User: The target is peptidyl-tRNA hydrolase from Endopterygota: MSASTDQDPVELMLKKTGCIELHYKVQECIAETGDWRACQEKVKEFRACMQNILQKFLSNGLAFGKSTKLALVVRTDLKMSKGKTAAQCAHAAVMCYQSSVQGTKLQNAVLQRWCRLGQPKIVLRVDNFEQLNSLERQAQESNVVAAMVRDAGRTQLESGTATVLGLGPAPAEDLDKLVAHLKLL

The starting minibinder is: GLSPAERQYERLVREFVEAFADLIEASEDDGDLEEIERLAEAVRQSLFDEFEAPVEAQDRRDQ

Co-folded model of the target and the binder:
């Protein structure tokens, strides 16, 4: 196909967008009138077509073009074992996934991009429950998915003890406003 | 050839389509989100500023 046609890349792009016929109408008008001002209505229609395509692309691409990650915030005052900590973090990640699927269209779209890009995760620490609870409220106020893991009481911890807070997946910029001051676990 | 008005229109369309193609290519590369946002804004501004600007012919092109 491409070798048999010597087609202008501009026209190929305009065909893909579906705006090619409006482009031709503008070309014809300017050729017939010689006057750009006489063709303004057709120019506006062509521009509106291209603007609509750009907006659709940005709605699908730019909202998801930013780096995304999931933050897992661990409470260190409980002195959980490595295995318990890992299990609680895994639980938080699953809860964030489920909440994102059930959330807004934007949250679902961010989730899909996060999955395509390898599900990047960062594990952070706070000193106590009060810090964890404060982060949960801040995330809710910022429309960032937040999932608090509470222990089922099968171990040494009391039933309902908050252990890990999952935040996201979210654009890194939004997440960093909440957690950039925290240290890695 | 093309009249001055026709050349200006073709130039504006080419510039827009090339900028949009650059945006598409940059969006397929995850590593540069700030550049993607700047390219998107530049494409958006090009649509408004360039297409609404008056087109003026150069009378003395042969001089």

Expert: All structures and effects here come from comparing computed predictions, not from measurements.

User: The first step makes Ala5→Pro, Val13→Ser and Ala21→Gln in the binder's first helix. Val13 rests against target His23 and Phe46, while Ala5 grazes Ile30, Gly34 and Trp36, and Ala21 grazes Met13. What happens?

Expert: The predicted loss is large, and the binder can no longer be placed reliably. A polar serine may suit that aromatic patch poorly, but this step cannot separate the mutations.

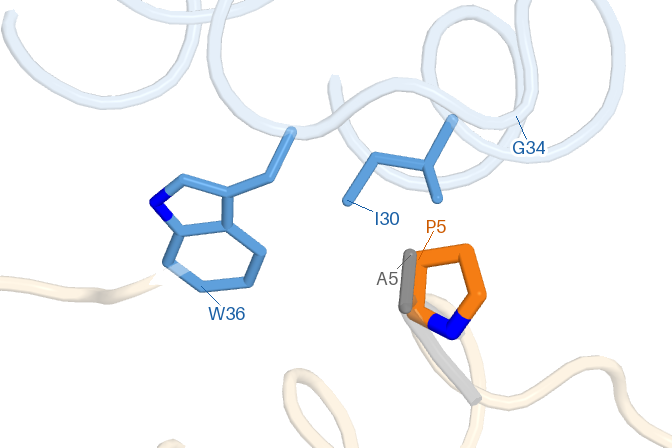
Ala5→Pro near target Ile30, Gly34 and Trp36, with the old side chain gray, the new orange and target residues blue. These views use one predicted model apiece and draw its polar contacts as dashes; the text counts only contacts that most of the models share.

User: What about Glu10→Gln, Leu23→Lys and Leu33→Lys? On the target, Glu10 hydrogen-bonds to Gln27, Leu23 lies against Phe57, and Leu33, in the second helix, brushes Arg113.

Expert: This comes out far behind the starting design in the prediction, with no dependable binding arrangement. Placing a charge beside target Phe57 is one possible cause.

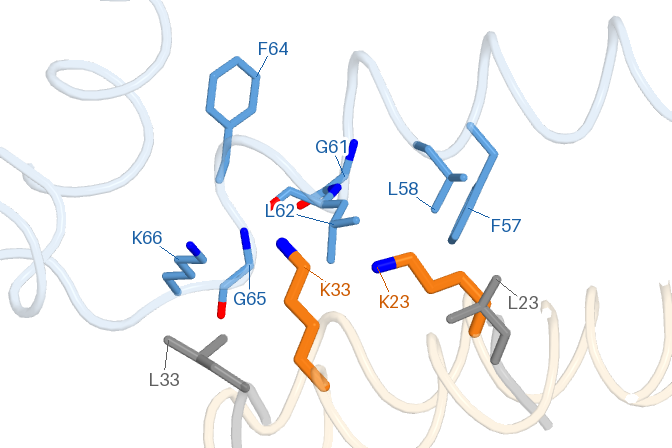
Leu23→Lys and Leu33→Lys, with target Phe57, Leu58, Phe64 and Lys66.

User: And Glu10→Gln with Glu37→Gln and Arg44→Ala? In the second helix, Glu37 has no stable partner and Arg44 skims target Leu54 and Leu58.

Expert: The predicted effect is strongly negative, and placement is again uncertain. The shared Glu10→Gln is a suspect, perhaps because target Gln27 prefers a charged partner, but neither step isolates it.

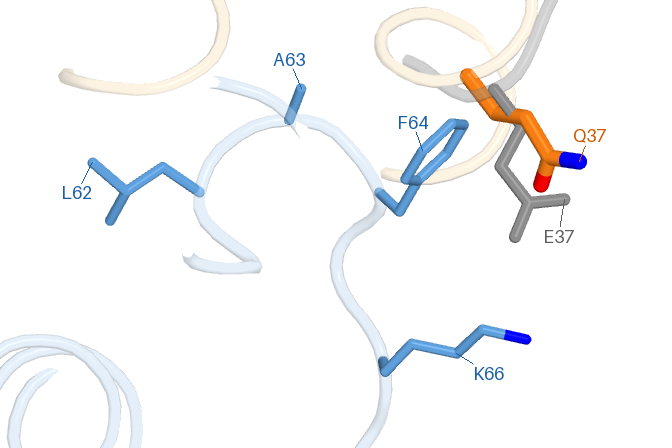
Glu37→Gln, with target Leu62, Ala63, Phe64 and Lys66.

User: Binder Leu12 leans on target Trp36. What does Leu12→Ile do?

Expert: It is predicted to be harmless, though it is not kept. Isoleucine only just reaches the tryptophan, suggesting that snug packing here is dispensable.

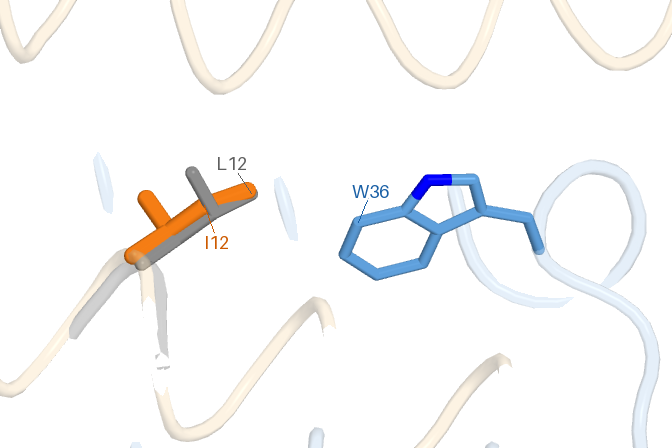
Leu12→Ile beside target Trp36.

User: Next come Asp32→Pro in the loop, and Leu33→Asp and Glu52→Asp in the second helix. Asp32 has no lasting contact, Leu33 brushes target Arg113, and Glu52 lies along target Arg47, forming a salt bridge.

Expert: Together they give a predicted gain and become the running best. Asp33 forms a salt bridge with target Arg116, Asp52 retains the one to Arg47, and Pro32 stays free. The new charge pair or a stiffer loop may help, though no single mutation can be credited.

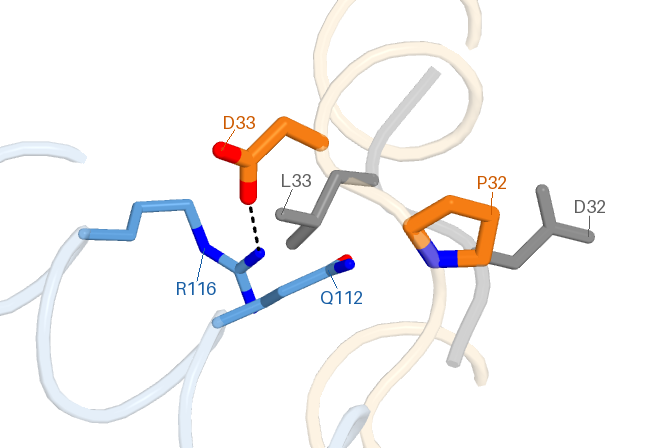
Leu33→Asp and Asp32→Pro, with target Gln112 and Arg116.

User: How about Leu23→Met, Ile24→Val and Ser27→Asn? These first-helix residues all meet target Phe57, and Ile24 also touches Met13 and Phe64.

Expert: The modelled interaction gets weaker. Met23 adds target Leu54 and Asn27 hydrogen-bonds to the Phe64 backbone, but Val24 loses Met13, and binder Phe20 leaves Phe57. The lost packing may outweigh the additions.

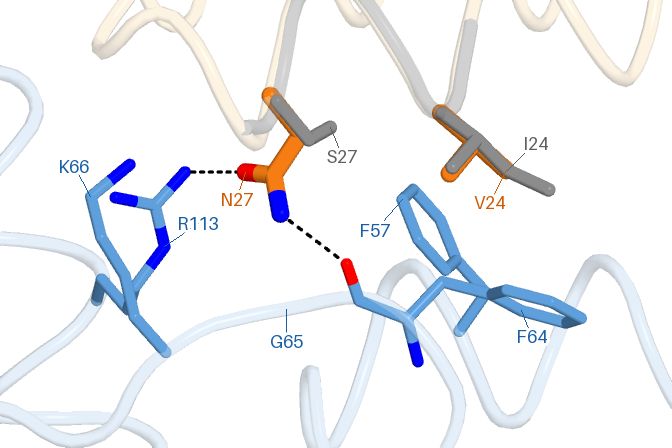
Ser27→Asn and Ile24→Val, with target Phe57, Phe64 and Arg113.

User: What follows from Leu12→Asp, Ile36→Val and Val55→Ile? Leu12 contacts target Trp36; in the second helix, Ile36 grazes target Arg116 and Val55 has no regular partner.

Expert: The variant falls behind the running best in the prediction. None of the new residues holds a contact. Since isoleucine is tolerated at position 12, replacing a hydrophobic group with a charge is a plausible cause.

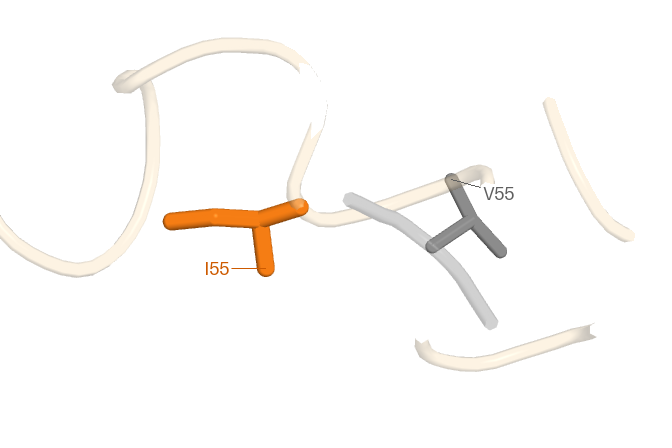
Val55→Ile, with no target residue near enough to draw.

User: What does Val13→Ser do alone, where valine meets target His23 and Phe46?

Expert: It is predicted to be very harmful, leaving no trustworthy placement. This patch probably needs valine's nonpolar bulk, and the mutation could by itself account for the first step's result.

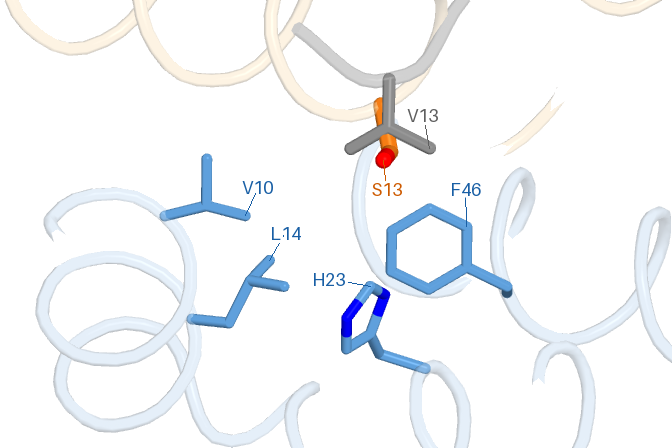
Val13→Ser, with target Val10, Leu14, His23 and Phe46.

User: One helical turn along, binder Phe16 sits against target Met50. What about Phe16→Leu?

Expert: The modelled interaction gets stronger, making this the running best. Leu16 reaches both Phe46 and Met50 on the target, while binder Phe20 trades Phe57 for Met50. The smaller, still hydrophobic side chain probably lets the helices fit together better.

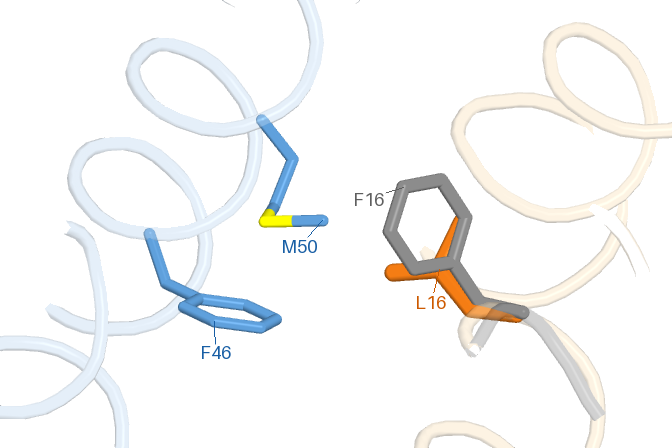
Phe16→Leu beside target Phe46 and Met50.

User: And Arg14→Leu, Val17→Ala and Val43→Phe? On the target, Arg14 touches Val10, Val17 covers Val10, Met13 and Leu14, and second-helix Val43 meets Leu54.

Expert: A large predicted loss follows, and the binder shifts. Binder Leu14 still touches target Val10, but Ala17 loses target Leu14. Phe43 adds target Met50, while binder Phe20 gives up Met50 and Leu54 for Met13. The new ring may crowd Phe20 out, and alanine may leave a gap.

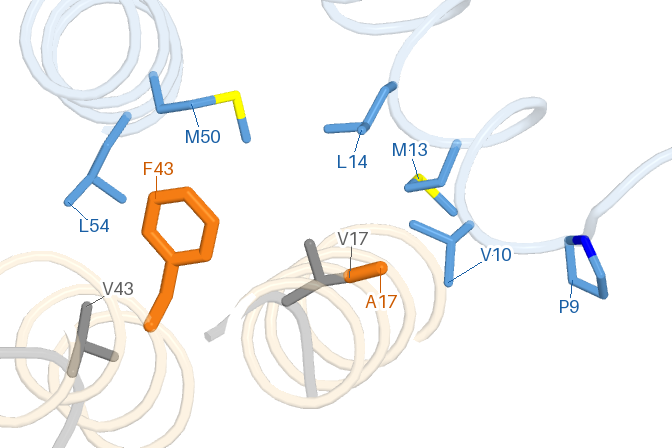
Val17→Ala and Val43→Phe, with target Val10, Met13, Leu14, Met50 and Leu54.

User: Binder Ser27 adjoins target Phe57. How does Ser27→Ala fare?

Expert: It comes out about level in the prediction and is not adopted. Alanine keeps that contact and its backbone hydrogen-bonds to target Arg113, with no evident benefit.

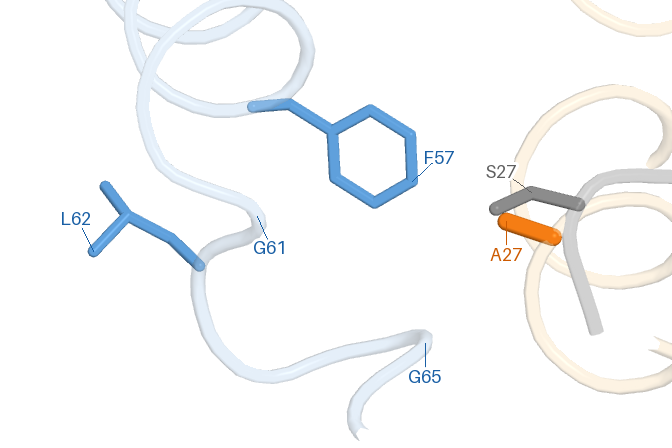
Ser27→Ala, with target Phe57, Gly61, Leu62 and Gly65.

User: What about Asp59→Ala, late in the second helix, where aspartate has no consistent target contact?

Expert: The predicted effect is neutral, so Asp59 stays. Alanine finds no partner either, and binder Gln8 loses touch with target Trp36 at no apparent cost.

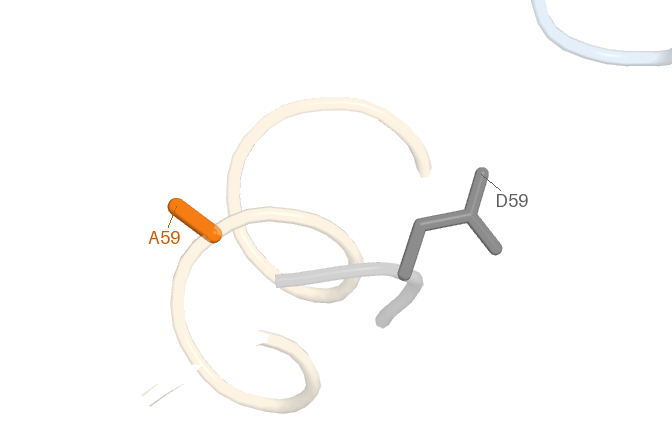
Asp59→Ala, with no target residue within drawing range.

User: The next step combines Ala5→Pro, Ser27→Ala and Pro54→Ala. Ala5 skims target Ile30 and Gly34, Ser27 touches Phe57, and second-helix Pro54 has no stable partner.

Expert: The combination is predicted to be helpful and becomes the running best. Pro5 settles against target Ile30 and Gly34, Ala27 adds Phe64, and Ala54 reaches Trp36. Binder Phe51 moves from target Phe46 to Trp36, and binder Asp62 meets Arg37, though near the like-charged Asp35. Better packing around Trp36 may explain the result; Ser27→Ala is neutral alone, so the other mutations or the combination probably matter.

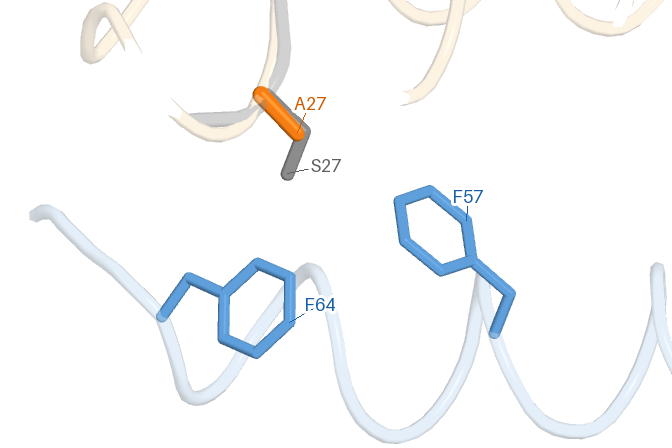
Ser27→Ala beside target Phe57 and Phe64.

User: What of Phe20→Ile, Ala54→Tyr and Val55→Pro? Phe20 nestles among target Thr17, Met50, Ile53 and Leu54, Ala54 touches Trp36, and Val55 grazes Trp36 and Gln40.

Expert: The modelled interaction gets much weaker. Tyr54 and Pro55 contact target Trp36, but Ile20 only brushes Met13 and Met50, and binder Leu47 and Phe48 lose target Arg47. Isoleucine may underfill the ring's site, and proline may distort the second helix.

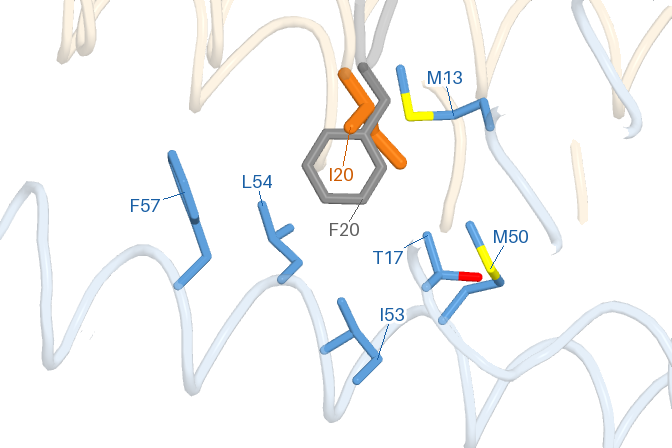
Phe20→Ile, with target Met13, Thr17, Met50, Ile53 and Leu54.

User: And Arg14→Leu by itself, where arginine lies against target Val10?

Expert: There is no clear predicted gain or loss, and arginine stays. Leucine makes only glancing contact with Val10, and binder Asp62 stops packing against target Arg37. This points toward Val17→Ala or Val43→Phe as the source of the earlier loss.

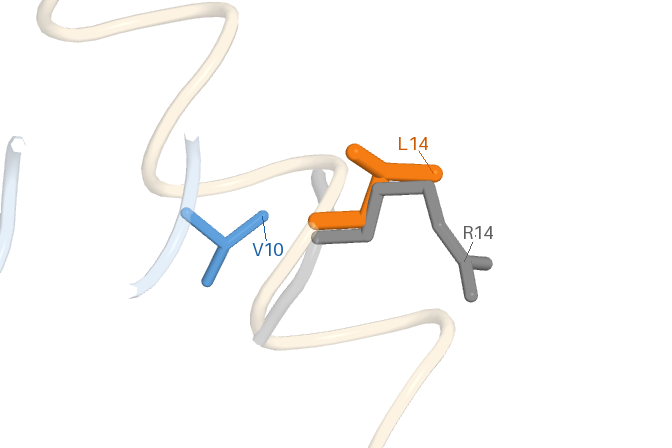
Arg14→Leu beside target Val10.

User: How do Tyr9→Phe, Glu10→Asp and Pro32→Gln fare? Tyr9 hydrogen-bonds to target His23 and also contacts Val26, Gln27, Ile30 and Trp36. Glu10 bonds to target Gln27, and Pro32 grazes Lys66.

Expert: They come out behind in the prediction. Phe9 preserves the packing but lacks the hydroxyl that bonds to His23, Asp10 still bonds to Gln27, and Gln32 holds no contact. The missing hydrogen bond is a likely contributor, though it is not isolated.

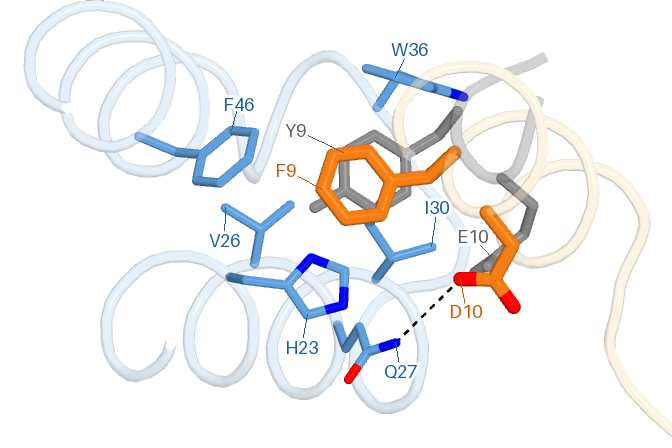
Tyr9→Phe and Glu10→Asp, with target His23, Val26, Gln27, Ile30 and Trp36.

User: What about Phe20→Tyr, Val43→Lys and Ala54→Gln? Phe20 sits among target Thr17, Met50, Ile53 and Leu54, Val43 meets Leu54, and Ala54 meets Trp36.

Expert: The predicted effect is sharply negative, and no convincing complex emerges. Each mutation brings a polar or charged group to a largely nonpolar surface, where burial is probably costly.

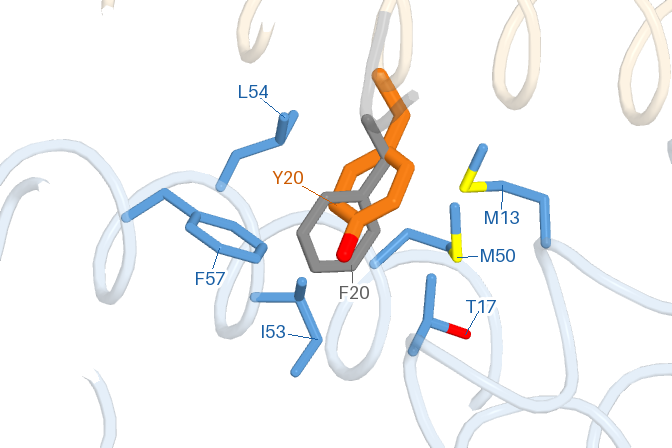
Phe20→Tyr, with target Thr17, Met50, Ile53, Leu54 and Phe57.

User: Which design is best overall?

Expert: The one carrying Ala5→Pro, Phe16→Leu, Ser27→Ala, Asp32→Pro, Leu33→Asp, Glu52→Asp and Pro54→Ala. It comes out far ahead of the start in the prediction, with a confidently modelled interface: GLSPPERQYERLVRELVEAFADLIEAAEDDGPDEEIERLAEAVRQSLFDEFDAAVEAQDRRDQ

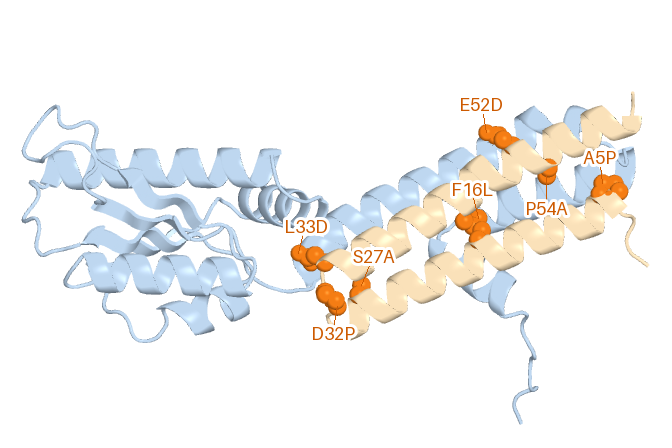
The final complex, with the target pale blue, the binder pale orange and the mutated side chains as orange spheres.

User: What does this target want from a binder?

Expert: The predictions favor a well-fitted hydrophobic face. On the first helix, that means Val13 against target His23, leucine rather than phenylalanine at 16 against Phe46 and Met50, Val17 against Val10, Met13 and Leu14, and Phe20 against Met50, Ile53 and Leu54. Binder Leu23, Ile24 and Ala27 cover target Phe57. On the second helix, Val43 and Leu47 meet target Leu54 and Met50, while Phe51 and Ala54 meet Trp36, near where binder Pro5 covers target Ile30.

Around that face, they favor matched polar partners: binder Tyr9 and Glu10 hydrogen-bonding to target His23 and Gln27, and aspartates at 52, 59 and 62 pairing with target Arg47 and Arg37.

The clearest thing to avoid is serine at binder position 13. With less certainty, since the mutations come in groups, the predictions also disfavor charges at 12, 23 and 43, a smaller residue at 17, a bulky ring at 43, replacing Phe20, and removing Tyr9's hydroxyl or Glu10's charge.